The target was a DUF6894 domain-containing protein from an unclassified Mesorhizobium.

Target sequence: MTRYFFHVDNGTFIPDEDGVDLPDLDAARMEAVRAAGEMINDAKQSFWDHMTPWIMNVTDDQDRLLFTLQFAAKVPSGEARYIPGSSEHETKNPPDGASG

Starting nanobody, numbered sequentially along the chain: EVQLLESGGGEVQPGGSLRLSCAASGFTIGFSTVSWYRQAPGKQREWVSTINYPGRTEYAESVKGRFTISRDNAKNTLYLQMSSLRAEDTAVYYCAKGKHMYVSDIRHEESYGYWGQGTLVTVKP

All structures and binding outcomes described here were predicted by computation, and none was measured.

## Trial 1: S104R

The first mutation, S104R in the binder's CDR3 loop, made the modelled interaction stronger. Serine had only grazed the target's helical residues R34 and E38, whereas arginine lay against R34. The added packing may have outweighed the cost of bringing like charges together. Nearby, binder H100 moved its hydrogen bond from target D16 to the backbone of G19, and binder M101 lost contact with target I14. S104R became part of the working design.

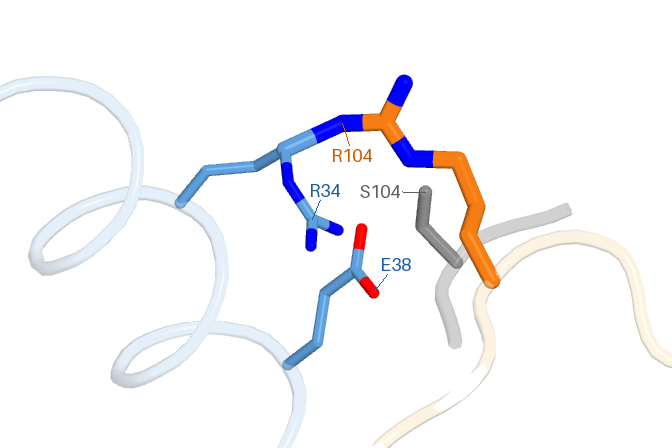
S104R beside target R34 and E38, with the old side chain in gray, the new one in orange and target residues in blue. Each close-up shows one of several predicted models, with close polar atoms joined by dashes; only those that persist from model to model count as bonds in the text.

## Trial 2: Y102F

Y102F, also in CDR3, left the predicted binding about the same. Tyrosine had rested against target E38, M39 and D42 and hydrogen-bonded to D42. Phenylalanine, lacking the hydroxyl, settled among the target's hydrophobic F6, A35, M39 and M56. The new packing may have roughly repaid the lost polar contacts. The working design kept its tyrosine.

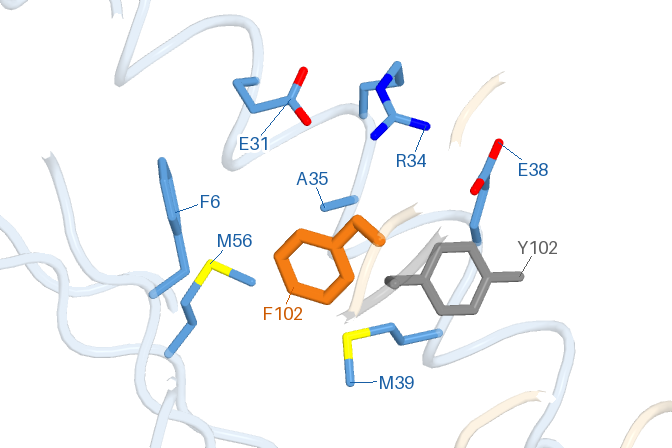
Y102F with target F6, A35, E38, M39 and M56 among the surrounding residues.

## Trial 3: K97N

With K97N in CDR3, the modelled interaction became far weaker. The lysine had formed a salt bridge with target D18, which the shorter, neutral asparagine could not provide. That loss was a likely cause, although the variant could not be placed reliably on the target. It was discarded.

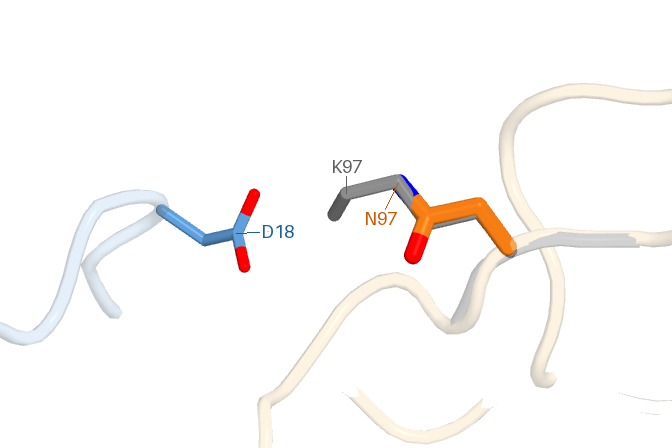
K97N near target D18, with the variant overlaid on the working design's pose.

## Trial 4: H100F

The CDR3 mutation H100F was predicted to be harmful. Histidine had touched target V20 and hydrogen-bonded to the backbone of G19. Phenylalanine packed more widely, against target F6, D16, V20 and A35, and binder Y102 gained a backbone hydrogen bond to target R34. Even so, the new ring could not replace histidine's hydrogen bonding, which apparently mattered more here. H100 stayed.

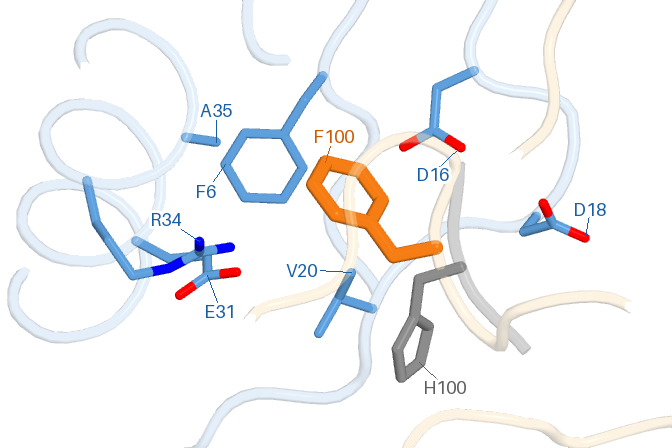
H100F among target residues including F6, D16, V20 and A35.

## Trial 5: K99H

Next door in CDR3, K99H weakened the modelled interaction and was dropped. Both side chains made only glancing contact with target D18 and G19, while binder H100 switched its hydrogen bond from target G19 to D16. These contacts did not clearly explain the result. One possibility was that lysine's charge attracted this acidic loop from a distance.

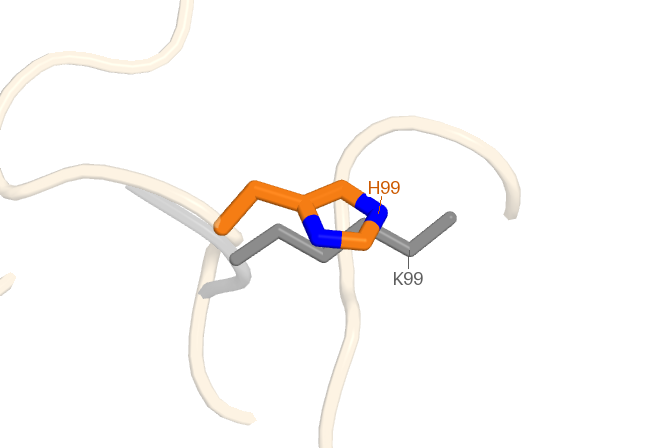
K99H, with no target residue close enough to be drawn.

## Trial 6: H100K

H100K made the predicted binding much weaker, and no dependable bound structure emerged. A positive charge might seem suited to an acidic neighbourhood, but flexible lysine probably could not reproduce the way histidine's compact ring sat against target V20 while bonding to the G19 backbone. The working design was unchanged.

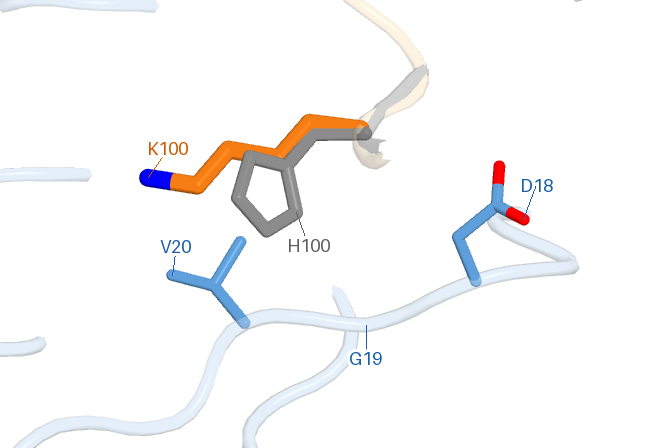
H100K superimposed on the working design's pose, beside target D18, G19 and V20.

## Trial 7: K97L

K97L was predicted to be very harmful and was rejected. The model gave no trustworthy placement from which to read new contacts. Leucine retained some of lysine's hydrocarbon character but had no charge to pair with target D18. Together with the asparagine result, this pointed to the salt bridge as the position's main contribution.

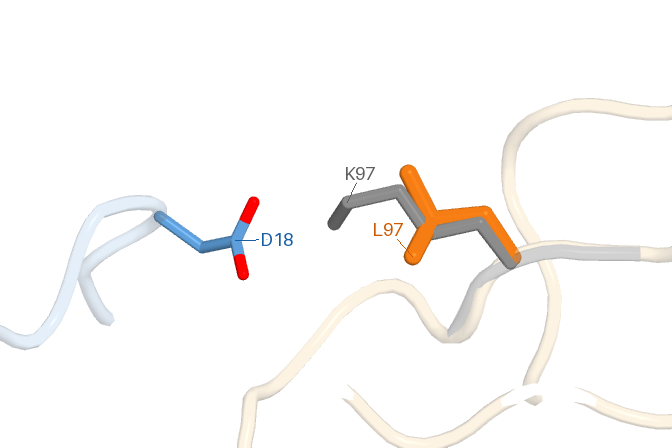
K97L and target D18, with the variant laid onto the working design's pose.

## Trial 8: F31I

In CDR1, F31I gave a weaker modelled interaction. Phenylalanine had lain against I14 and P15 in a target loop. Isoleucine kept both partners and also reached target E17, so the loss was not a matter of touching fewer residues. A broad, flat ring may simply have fitted this surface better than a branched chain. F31 was retained.

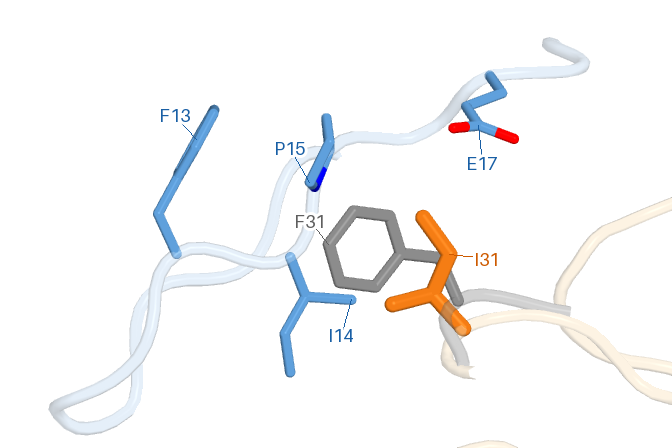
F31I beside target F13, I14, P15 and E17.

## Trial 9: F31R

The modelled interaction weakened sharply with F31R, which was also set aside. The variant's binding arrangement was too uncertain to interpret. Arginine's charged tip was presumably a poor substitute for an aromatic ring against the target's nonpolar I14 and P15, even with acidic E17 nearby.

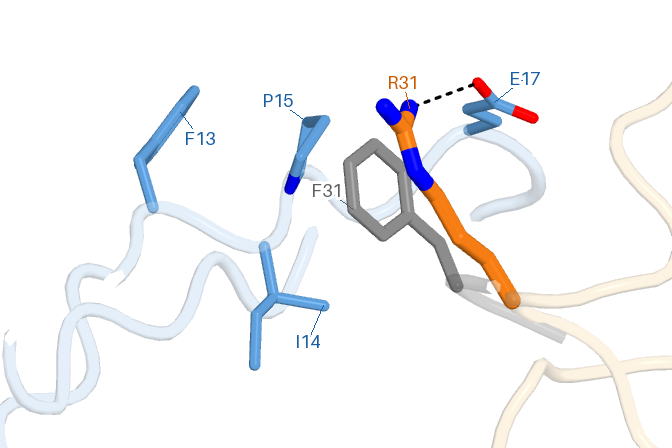
F31R with the target's F13, I14, P15 and E17.

## Trial 10: Y53V

Y53V, in CDR2, was predicted to be helpful. Tyrosine had packed against target I14 and M39 and hydrogen-bonded to N10. Valine gave up that bond but preserved the hydrophobic contacts. The contacts alone did not explain the gain, though a compact side chain may have been easier to accommodate. Y53V joined S104R in the working design.

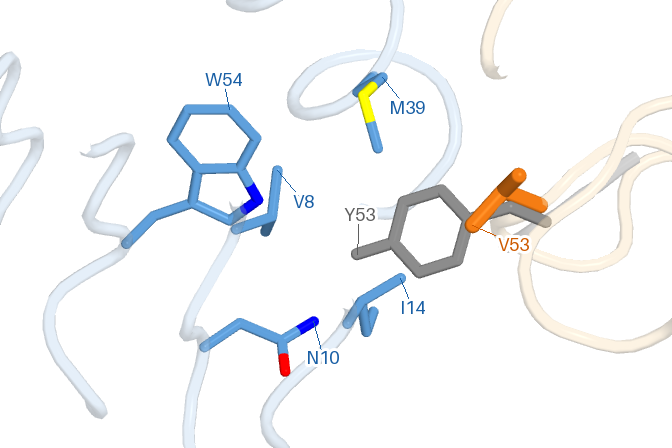
Y53V surrounded by target V8, N10, I14, M39 and W54.

## Trial 11: P54L

The neighbouring CDR2 mutation P54L was predicted to be harmless, with no clear benefit. Leucine leaned on target M39 and D42 just as proline had. Elsewhere, binder R104 gained packing and a salt bridge with target E38, while binder V53 lost its hold on target I14 and M39. These shifts may have cancelled out, and proline stayed.

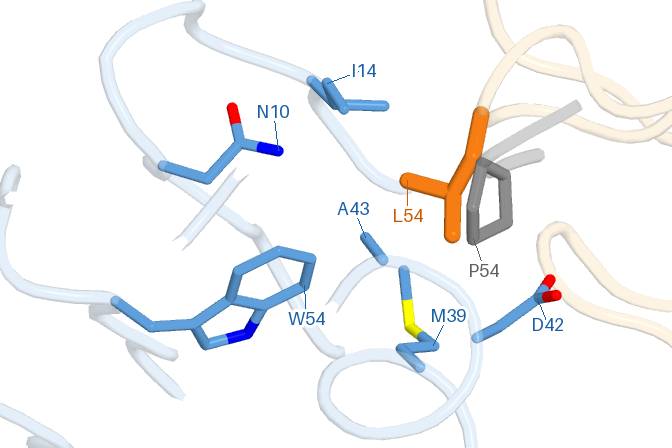
P54L near target residues including I14, M39, D42 and A43.

## Trial 12: V53A

Trimming the side chain with V53A made the modelled interaction weaker. Where valine had packed against target I14 and M39, alanine merely brushed I14, and binder P54 also lost its packing against target D42. Alanine was probably too short to span this hydrophobic patch, so the working design kept valine.

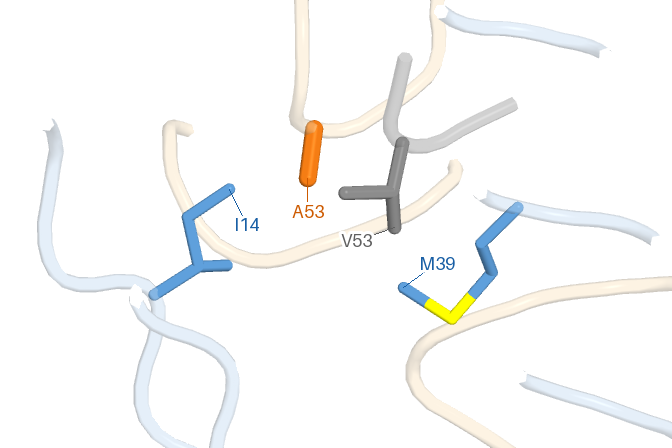
V53A next to target I14 and M39.

## Trial 13: F31D

Back in CDR1, F31D was predicted to be severely harmful. The working design's phenylalanine now contacted target I14, P15 and E17, but the variant had no convincing bound arrangement. Aspartate removed the hydrophobic ring and would have put a negative charge near target E17, and either could have contributed. The mutation was not kept.

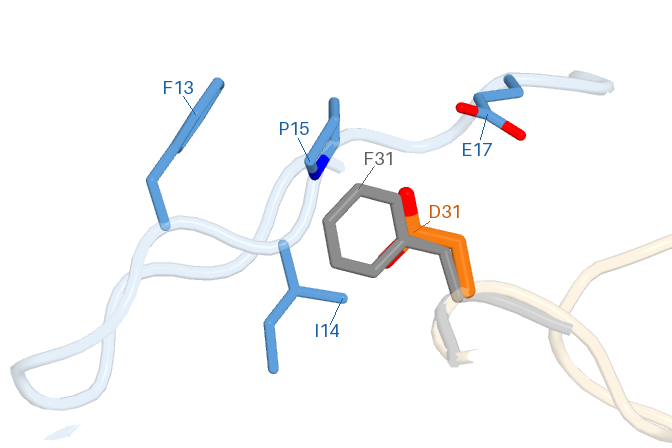
F31D overlaid on the working design's pose, with target F13, I14, P15 and E17.

## Trial 14: Y102F

Y102F was tried again, now alongside V53, and the modelled interaction got stronger. In this background, tyrosine had packed only against target M39, with no hydrogen bond to D42. Phenylalanine again reached target F6, A35, M39 and M56. Binder H100 also gained packing against target F6 and D16, and traded its hydrogen bond to the G19 backbone for one to D16.

The likely difference from trial 2 was that the hydrophobic packing no longer came at the price of tyrosine's polar contacts. Y102F entered the working design.

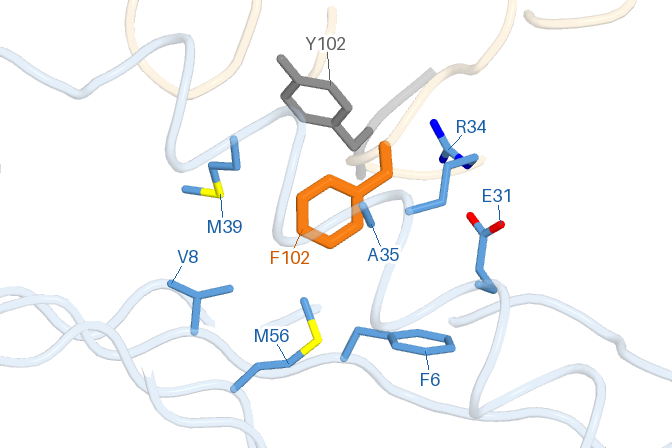
Y102F among target residues including F6, V8, A35, M39 and M56.

## Trial 15: K97H

K97H weakened the predicted binding and was left out. Lysine's salt bridge to target D18 gave way to a marginal contact. Histidine is shorter and mostly uncharged at neutral pH, so the result fitted a need for both reach and positive charge at this position.

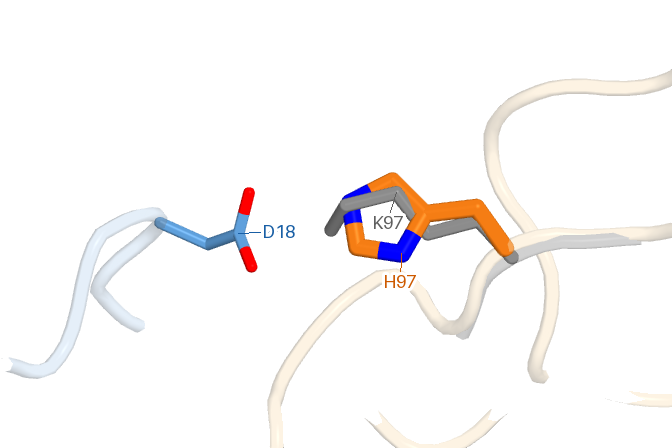
K97H beside target D18.

## Trial 16: F31S

F31S was predicted to be harmful. Phenylalanine had covered target I14, P15 and E17, whereas the small, polar serine scarcely reached I14 and P15. Loss of the ring's broad nonpolar face was the likely cause, as with the other substitutions here. F31 remained.

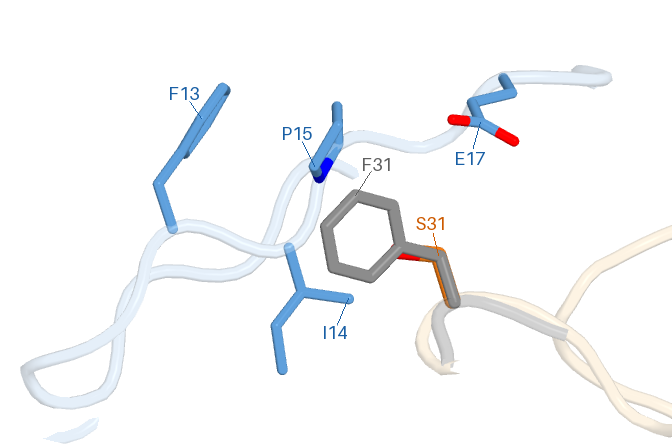
F31S alongside target F13, I14, P15 and E17.

## The best design and what the predictions favored

The best design combined Y53V/Y102F/S104R. Its interface was predicted with confidence, and its modelled interaction was far stronger than that of the starting nanobody.

Final sequence: EVQLLESGGGEVQPGGSLRLSCAASGFTIGFSTVSWYRQAPGKQREWVSTINVPGRTEYAESVKGRFTISRDNAKNTLYLQMSSLRAEDTAVYYCAKGKHMFVRDIRHEESYGYWGQGTLVTVKP

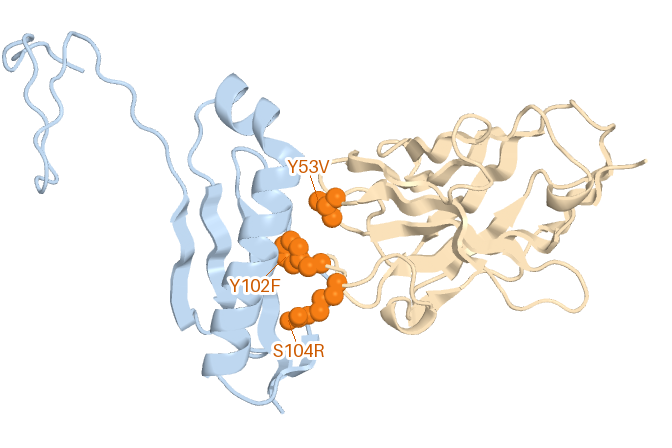
The whole final complex, with the target in pale blue, the binder in pale orange and the side chains that differ from the start as orange spheres.

Along the target's stretch from I14 to V20, the predictions favored an aromatic ring at binder position 31 to cover target I14 and P15, a lysine at binder 97 to pair with target D18, and a histidine at binder 100 that could both pack and hydrogen-bond. Every replacement tried at these positions was predicted to be harmful. Lysine was also preferred to histidine at binder 99.

On the target's hydrophobic surface around M39, the predictions favored nonpolar side chains of suitable size. Valine at binder 53 spanned target I14 and M39 and outperformed both tyrosine and alanine. With that valine present, phenylalanine at binder 102 was preferred for contacting target F6, A35, M39 and M56. Binder position 54 tolerated either proline or leucine.

On the charged part of the target helix, arginine was favored over serine at binder 104, where it lay against target R34 and, in the final model, formed a salt bridge with E31. Binder T28 hydrogen-bonded to target E17, and binder N52 and R56 engaged target D42, but these positions were never varied.

The predictions argued most strongly against putting a charge at binder position 31, replacing K97 with a neutral side chain, or swapping H100 for lysine.